The target is a virion structural protein, or possibly one domain of it: MATNFKNALGTCGTAQAVAYTAPAGRGTVITSATFCNITDNSTPNVSVSVTSGGVTKHVLFKAMVPANGTLTLKPEAQIVLKPGDTLNVQASAAAAIDYVISATEL

Our starting binder is a nanobody of 118 residues: QVQLQESGGGLVQAGGSLRLSCAASGTTFKNLLSGWYRQAPGKEREFVATIFLEWLTNYADSVKGRFTISRDNAKNTVYLQMNSLKPEDTAVYYCAVRDVLKNEDDYWGQGTQVTVSS

The predicted pose of the binder on its target:
Amino acid sequence: MATNFKNALGTCGTAQAVAYTAPAGRGTVITSATFCNITDNSTPNVSVSVTSGGVTKHVLFKAMVPANGTLTLKPEAQIVLKPGDTLNVQASAAAAIDYVISATEL
Amino acid sequence: QVQLQESGGGLVQAGGSLRLSCAASGTTFKNLLSGWYRQAPGKEREFVATIFLEWLTNYADSVKGRFTISRDNAKNTVYLQMNSLKPEDTAVYYCAVRDVLKNEDDYWGQGTQVTVSS
Repeated sequence: MATNFKNALGTCGTAQAVAYTAPAGRGTVITSATFCNITDNSTPNVSVSVTSGGVTKHVLFKAMVPANGTLTLKPEAQIVLKPGDTLNVQASAAAAIDYVISATEL
Repeated sequence: QVQLQESGGGLVQAGGSLRLSCAASGTTFKNLLSGWYRQAPGKEREFVATIFLEWLTNYADSVKGRFTISRDNAKNTVYLQMNSLKPEDTAVYYCAVRDVLKNEDDYWGQGTQVTVSS
């Protein structure tokens, strides 16, 4: 069976942006996502959403991340992307929140 | 360890139907990508269908519209409903599973023979 383990790394901007796209022909399981506040003295928030078929819905909406803290999204109900679906990220402040997304492409 | 037992193969006339079953033991199905592959004599093993959870399905072009993969989590069993069978569907059918959370080898069943006569 041809499965691929993938990571996506980046820093959240203040506009909603695609952090992961499920490739054509493959469904994708998001196995974890971490959001690390790399600031010493601010409390930015992070929003995480899925876009599927032109519809966007939030998994996290303006979730606060403490200074030097990490919010881990290890979903009890797995986040599953159909081919072409996107996982999107957005923070309340630029250069404040790094993300690491782990995925298995089916 | 995961163990897979296929059943439901046999001889059928063209245009007929068969339902294959694959019972899994030694794990839960929740994180398993499950699938069916087939191998005809003198050919390489080929993909037929996969299912993740109960709804994320994928099919080879040659079987779309004729075959349906499904699973029953209470029975730890995956099914392949094969309709409108053709002689070219004749093969040994193998069940396979993989834990999508682990980078490990696949688990394979022993295979079940499907023979479609003209």

Let's look at the site. The two ends of the target chain meet here, with M1, A2 and T3 near T104 and L106. Beside them run the G25 to G27 loop and a strand carrying V29 to T31, and farther across lie the helical P75 and the Q78 to K82 loop.

The nanobody surrounds target M1 with L33 from CDR1, Y37 from the framework, and A96, R98 and D106 from CDR3, while CDR2 reaches target G27, V29 and V80. Numbering is sequential along each chain and follows no antibody scheme.

Every structure and binding effect here is computed, not measured, and may be mistaken. We compare each variant with the parent, the best design up to that point.

## Variant 1: F52W and V100I

We begin with F52W in CDR2 and V100I in CDR3, and predicted affinity falls sharply. In the parent, binder F52 rests on target V29 and L106, while binder V100 touches target T104 and L106 and forms a backbone hydrogen bond with T104. Both replacements stay hydrophobic but add bulk. Crowding near L106 is plausible, though the variant yields no reliable structure in which to check.

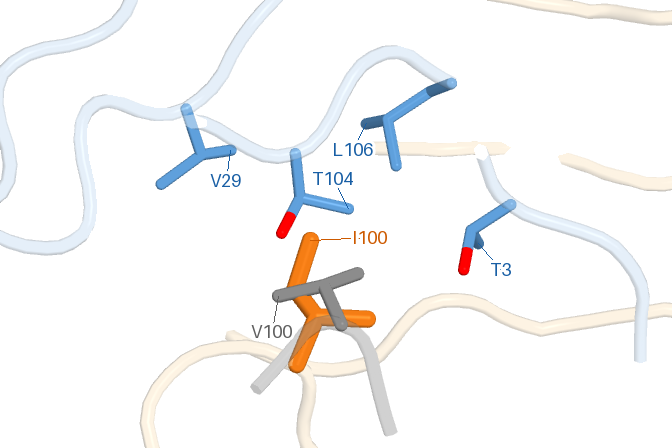
V100I near target T3, V29, T104 and L106, with the old side chain gray, the new one orange and the target's residues blue. These views use one predicted model apiece and draw its polar contacts as dashes; some don't hold up in repeat predictions, and the text doesn't count them.

## Variant 2: N103K and D106R

Two CDR3 mutations, N103K and D106R, are predicted to weaken binding. The parent's N103 lies against target F5, and its D106 touches target M1 and hydrogen-bonds to its backbone. Arginine reverses the aspartate's charge and cannot accept that bond through its side chain. This may explain the loss, but the new binding mode is uncertain.

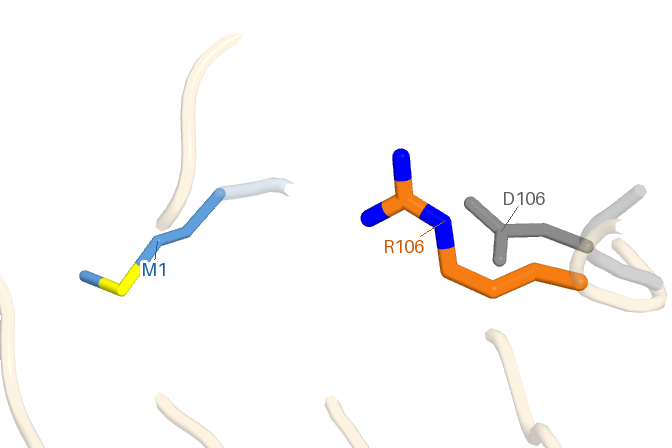
Binder mutation D106R beside target M1.

## Variant 3: L33N, N58D and R98M

With L33N, N58D and R98M, one in each CDR, the variant comes out far behind in the prediction. Binder L33 normally bridges target M1 and L106, R98 hydrogen-bonds to target M1 and T3, and N58 only grazes target G25. A polar asparagine probably suits the gap between methionine and leucine poorly, but with three changes and no dependable pose, we cannot assign blame.

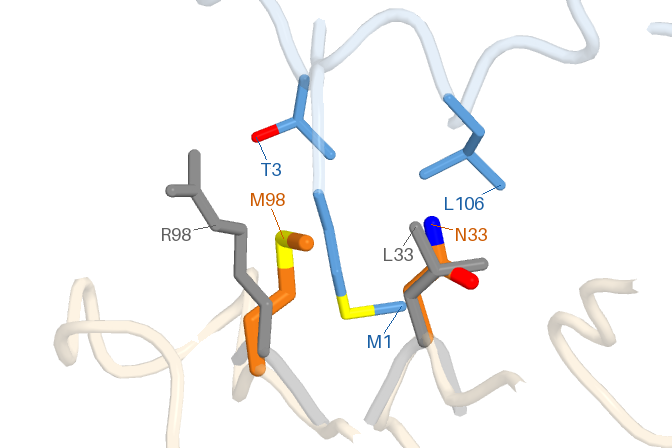
R98M and L33N overlaid on the parent's pose, with target M1, T3 and L106.

## Variant 4: S34V, F52Y and W55Y

S34V in CDR1, together with F52Y and W55Y in CDR2, leaves predicted affinity about level. Binder position 34 hardly reaches target M1 either way. Binder Y52 keeps target V29 and L106 and adds V80, while Y55 gives up V80 and keeps target K82. Elsewhere, binder L101 gains target P75 and binder V100 loses its backbone hydrogen bond. The gains and losses seem to cancel, and the starting design remains the parent.

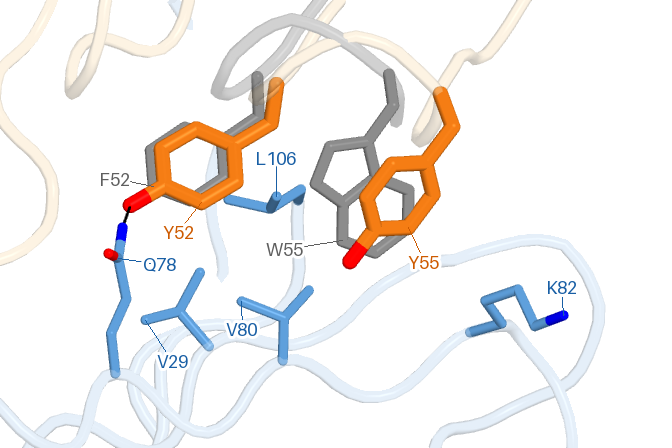
F52Y and W55Y with target V29, Q78, V80, K82 and L106.

## Variant 5: L33F and L56P

Next come L33F in CDR1 and L56P in CDR2, which are predicted to weaken binding greatly. The parent's L33 fits against target M1 and L106, and its L56 against target G27. The ring may be too large for the first spot, or proline may distort CDR2. The variant cannot be placed with confidence, so both remain guesses.

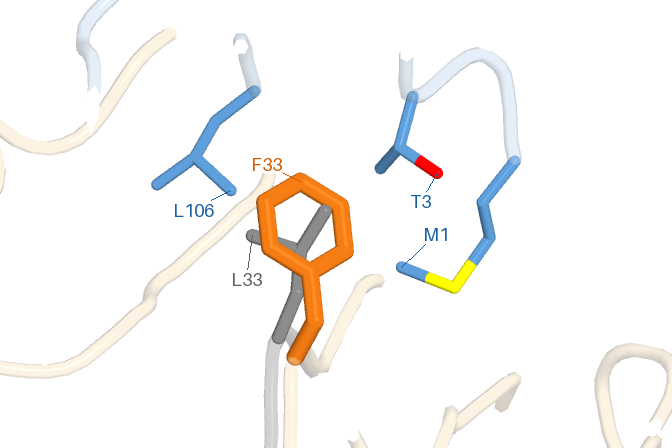
L33F superimposed on the parent's pose, near target M1, T3 and L106.

## Variant 6: K30H and A96Y

Pair K30H in CDR1 with A96Y in CDR3, and predicted affinity drops steeply. Binder K30 merely brushes target Q78, whereas binder A96 sits directly against target M1. No convincing complex emerges, but a reasonable inference is that tyrosine takes up room the methionine needs.

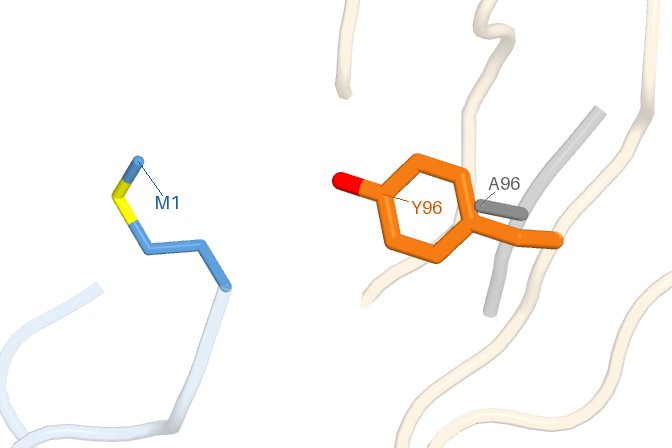
Binder mutation A96Y next to target M1.

## Variant 7: F52Y, L56I and N58R

Three CDR2 mutations, F52Y, L56I and N58R, are predicted to strengthen binding. Where N58 skimmed target G25, the longer R58 hydrogen-bonds to the backbones of target A2 and L106 and lies against target R26, despite their like charges. Binder Y52 keeps target V29 and L106, and position 56 shifts from target G27 to V80.

Binder Y37 also gains a hydrogen bond to the A2 backbone, although binder V100 loses its bond to target T104 and L101 leaves target T31. Tying the target's two ends together may be what helps. All three mutations enter the new parent.

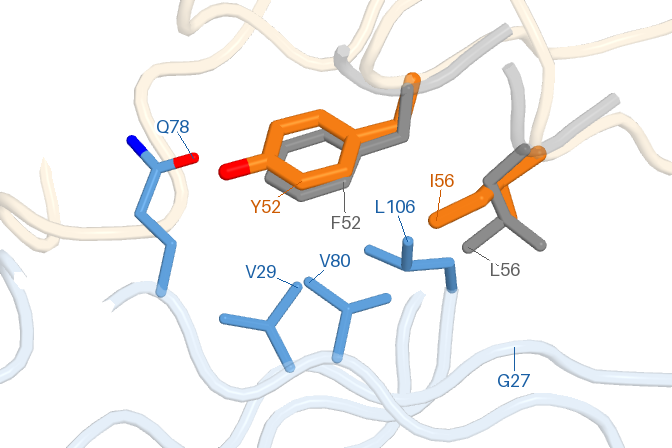
F52Y and L56I among target G27, V29, Q78, V80 and L106.

## Variant 8: L33M and R58Q

L33M and R58Q put this variant far behind its parent in the prediction. Glutamine is shorter than arginine and probably cannot span the backbones of target A2 and L106. Methionine may also fit target M1 and L106 less snugly than binder L33 does. There is no trustworthy structure to distinguish these ideas.

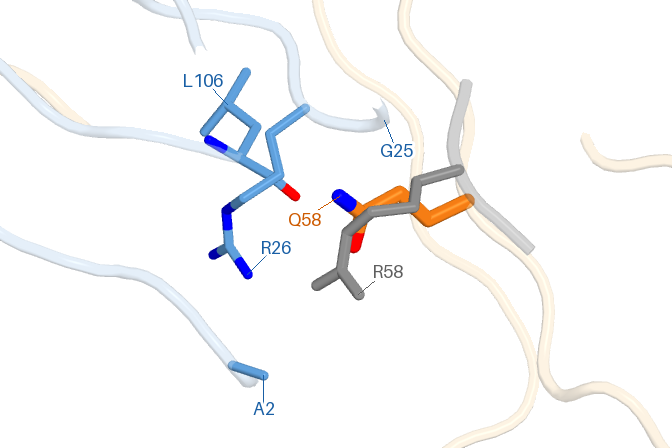
R58Q with target A2, G25, R26 and L106.

## Variant 9: L32K and L101W

Now we take L32K in CDR1 and L101W in CDR3, and predicted affinity rises. Binder position 32 makes no lasting contact before or after. At 101, leucine touches target Q78, while tryptophan spreads across target V29, Q78 and V80, so its broad ring is the likelier contributor. Binder Y52 takes over the V80 contact from I56, and binder V100 gains V29. Both mutations are carried forward.

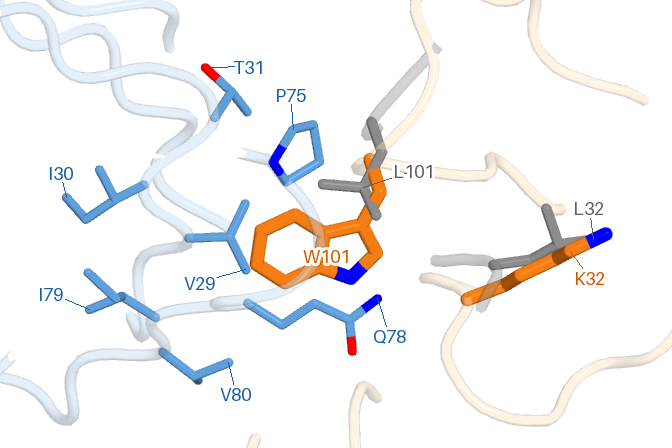
L101W and L32K, with target V29 to T31, P75 and Q78 to V80.

## Variant 10: T50W and R98V

T50W in CDR2 and R98V in CDR3 are predicted to weaken binding severely. The nanobody now sits differently. Binder T50 only just reached target M1, but W50 lies on target G27, T28, V80 and L106. Binder position 98 trades its hydrogen bonds to target M1 and T3 for packing on T104 and L106. These new contacts apparently do not make up for leaving the original arrangement.

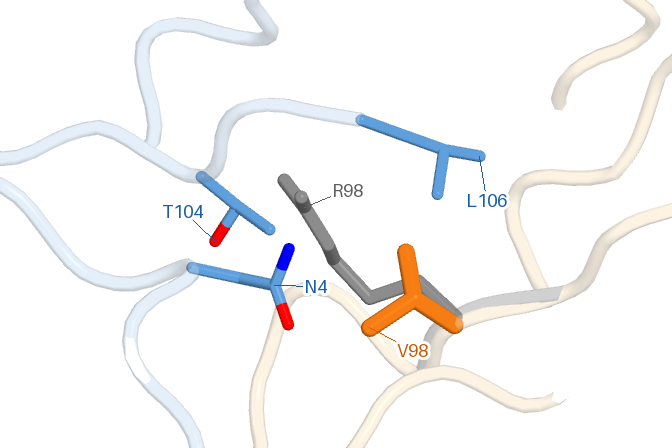
R98V near target N4, T104 and L106, with the parent overlaid on the new pose.

## Variant 11: L33K and R98F

With L33K and R98F, predicted affinity falls a long way. Binder K33 keeps target L106 but loses M1 and brings a positive charge near target R26. Binder F98 touches target A2 and makes none of arginine's hydrogen bonds. Binder Y37 and R58 both lose their bonds to A2, so disruption around the target's first residues seems to outweigh fresh contacts at T104 and L106.

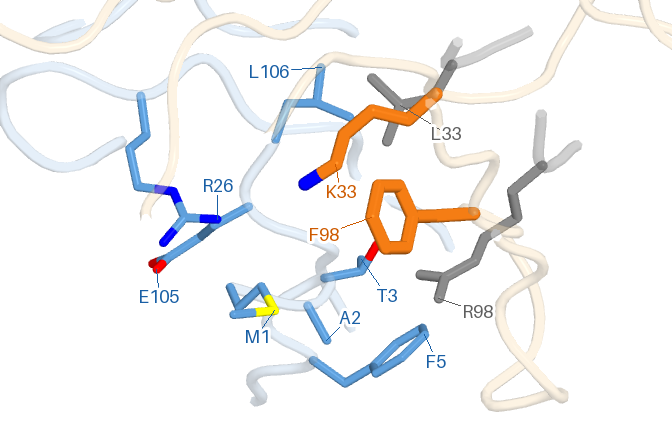
L33K and R98F amid target residues including M1, A2, T3, R26 and L106.

## Variant 12: L53G and R98K

L53G in CDR2 and R98K in CDR3 come out ahead in the prediction. Glycine gives up leucine's contact with target V80, and lysine only brushes target M1 and T3, where arginine made hydrogen bonds. Binder W101 gains target P75, but Y52 loses target V29 and W55 loses target K82. The contacts do not really explain the gain. This variant becomes the parent.

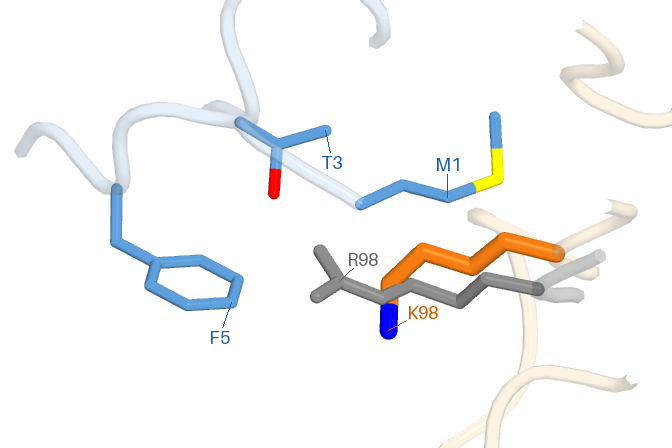
R98K beside target M1, T3 and F5.

## Variant 13: G35P, Y52Q and W101F

Combining G35P, Y52Q and W101F brings a large fall in predicted affinity. In the parent, G35 of CDR1 lies just within reach of target M1, Y52 covers target V80 and L106, and W101 spans target V29, P75 and Q78 to V80. Lost aromatic surface or backbone strain from proline could be responsible, though the variant's pose is unresolved.

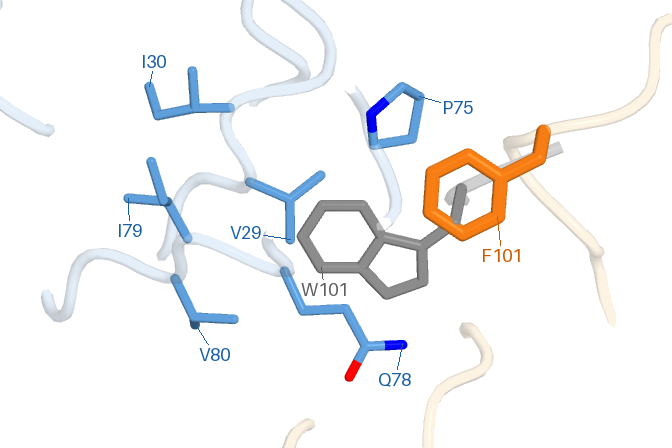
W101F placed on the parent's pose, with target V29, I30, P75 and Q78 to V80.

## Variant 14: I56T, K98N and V100W

I56T, K98N and V100W are predicted to leave binding much weaker. The parent's I56 touches target G27, its K98 makes only glancing contacts, and its V100 nestles against target V29 and L106. Tryptophan may overfill the valine's place, but we have no reliable complex and cannot clear the other two mutations.

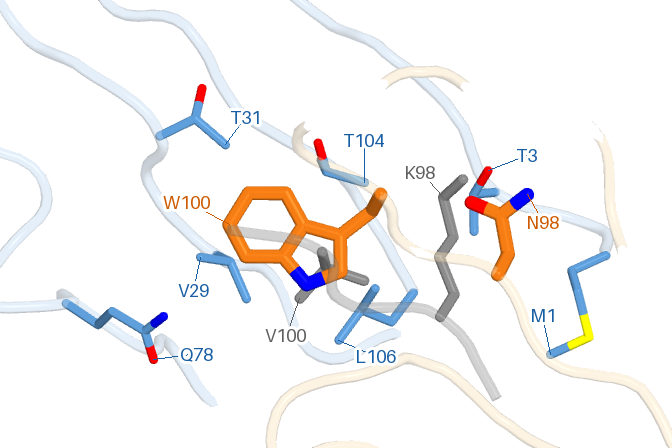
V100W and K98N near target residues including M1, T3, V29, T104 and L106.

## Variant 15: L33I and I56V

Here the mutations are L33I and I56V, and the variant comes out behind in the prediction. Binder I33 keeps target M1 and L106 and adds T3, while the shorter V56 nearly loses target G27. Binder Y52 gains target V29, and V100 gains target T104. Altered branching at 33 or looser packing at 56 may matter more than these additions.

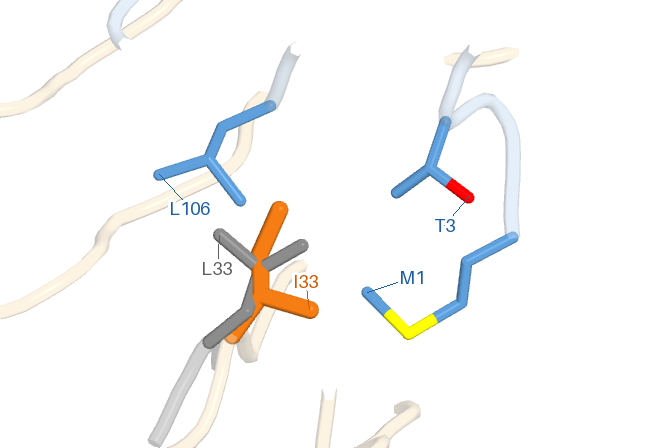
L33I with target M1, T3 and L106.

## Variant 16: Y52F and K98Q

Y52F and K98Q make no appreciable difference to predicted affinity. Binder F52 holds target V80 and L106 and adds V29, Q98 hydrogen-bonds to target T3, and V100 picks up target T104. Unless the two effects cancel, neither the tyrosine's hydroxyl nor the lysine's charge seems essential. We keep the parent.

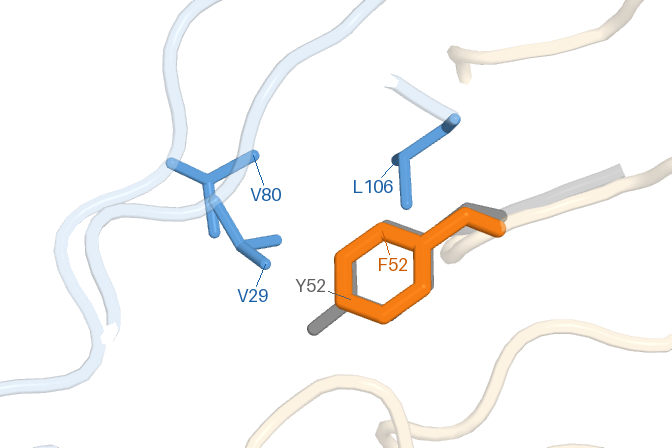
Y52F against target V29, V80 and L106.

## Variant 17: Y52F and W101L

When Y52F comes with W101L, predicted affinity falls. Binder F52 makes the same contacts as in the previous variant. Binder L101 retains target V29 and P75 but loses Q78, I79 and V80, while contacts with target K82 and T104 return elsewhere. Since Y52F was tolerated alongside K98Q, the missing tryptophan ring is the likelier cause.

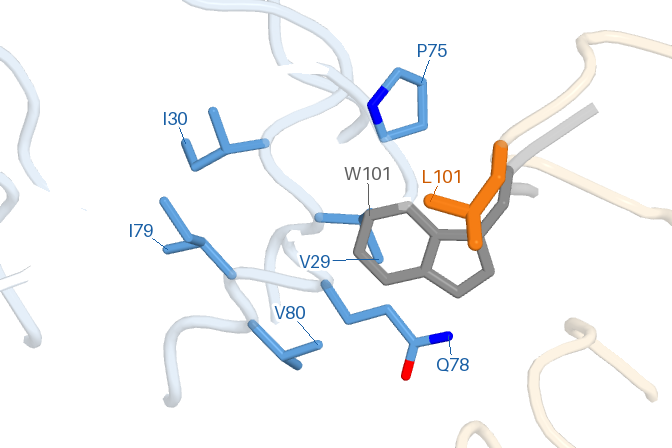
W101L with target V29, I30, P75 and Q78 to V80.

## Variant 18: R58N and W101Y

R58N and W101Y are predicted to weaken binding substantially. Binder N58 loses the hydrogen bonds to target A2 and L106 and only skims G25 and L106. Binder Y101 touches target V29 and T31 but leaves P75 and Q78 to V80. Extra packing by binder Y52, I56 and K98 apparently cannot offset losses in both places.

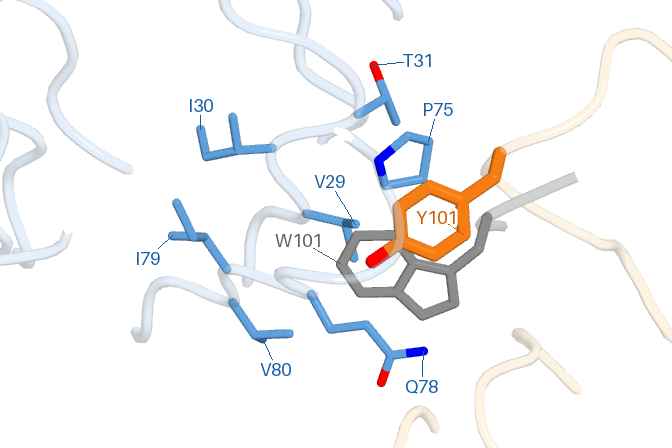
W101Y with target V29 to T31, P75 and Q78 to V80.

## The design and its target

The best design overall is variant 12: QVQLQESGGGLVQAGGSLRLSCAASGTTFKNKLSGWYRQAPGKEREFVATIYGEWITRYADSVKGRFTISRDNAKNTVYLQMNSLKPEDTAVYYCAVKDVWKNEDDYWGQGTQVTVSS

It carries L32K, F52Y, L53G, L56I, N58R, R98K and L101W. Its interface is confidently modelled, and it comes out far ahead of the start in the prediction.

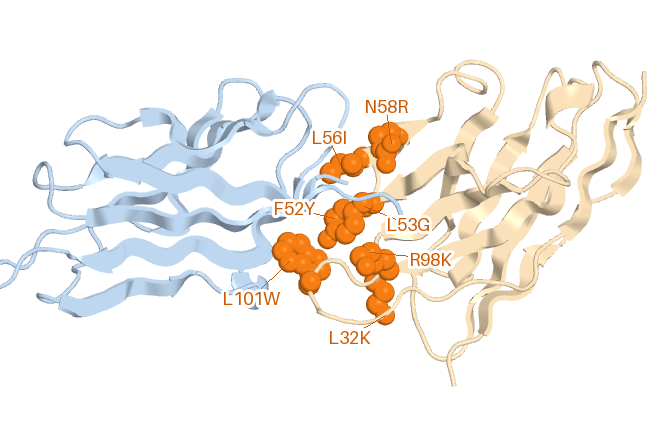
The final complex, with the target pale blue, the binder pale orange and side chains that differ from the start as orange spheres.

So what does this target want? Because the mutations came in groups, lessons about single positions are inferences. The predictions favor enclosing target M1 with binder L33, Y37, a small A96 and a hydrogen-bonding D106. They favor arginine at binder 58, long enough to reach the backbone at both ends of the target chain.

Across the hydrophobic surface running from target L106 through V29 to V80 and P75, they favor tyrosine or phenylalanine at binder 52, a compact valine at 100 and a broad tryptophan at 101, with I56 beside target G27. Binder 98 accommodates lysine, glutamine or arginine, whereas every variant with a hydrophobic residue there falls far behind in the prediction.

The changes to avoid, on these predictions, are replacing binder L33, adding bulk at 50, 96 or 100, reversing the charge at 106, putting proline at 35 or 56, and shrinking R58 or W101.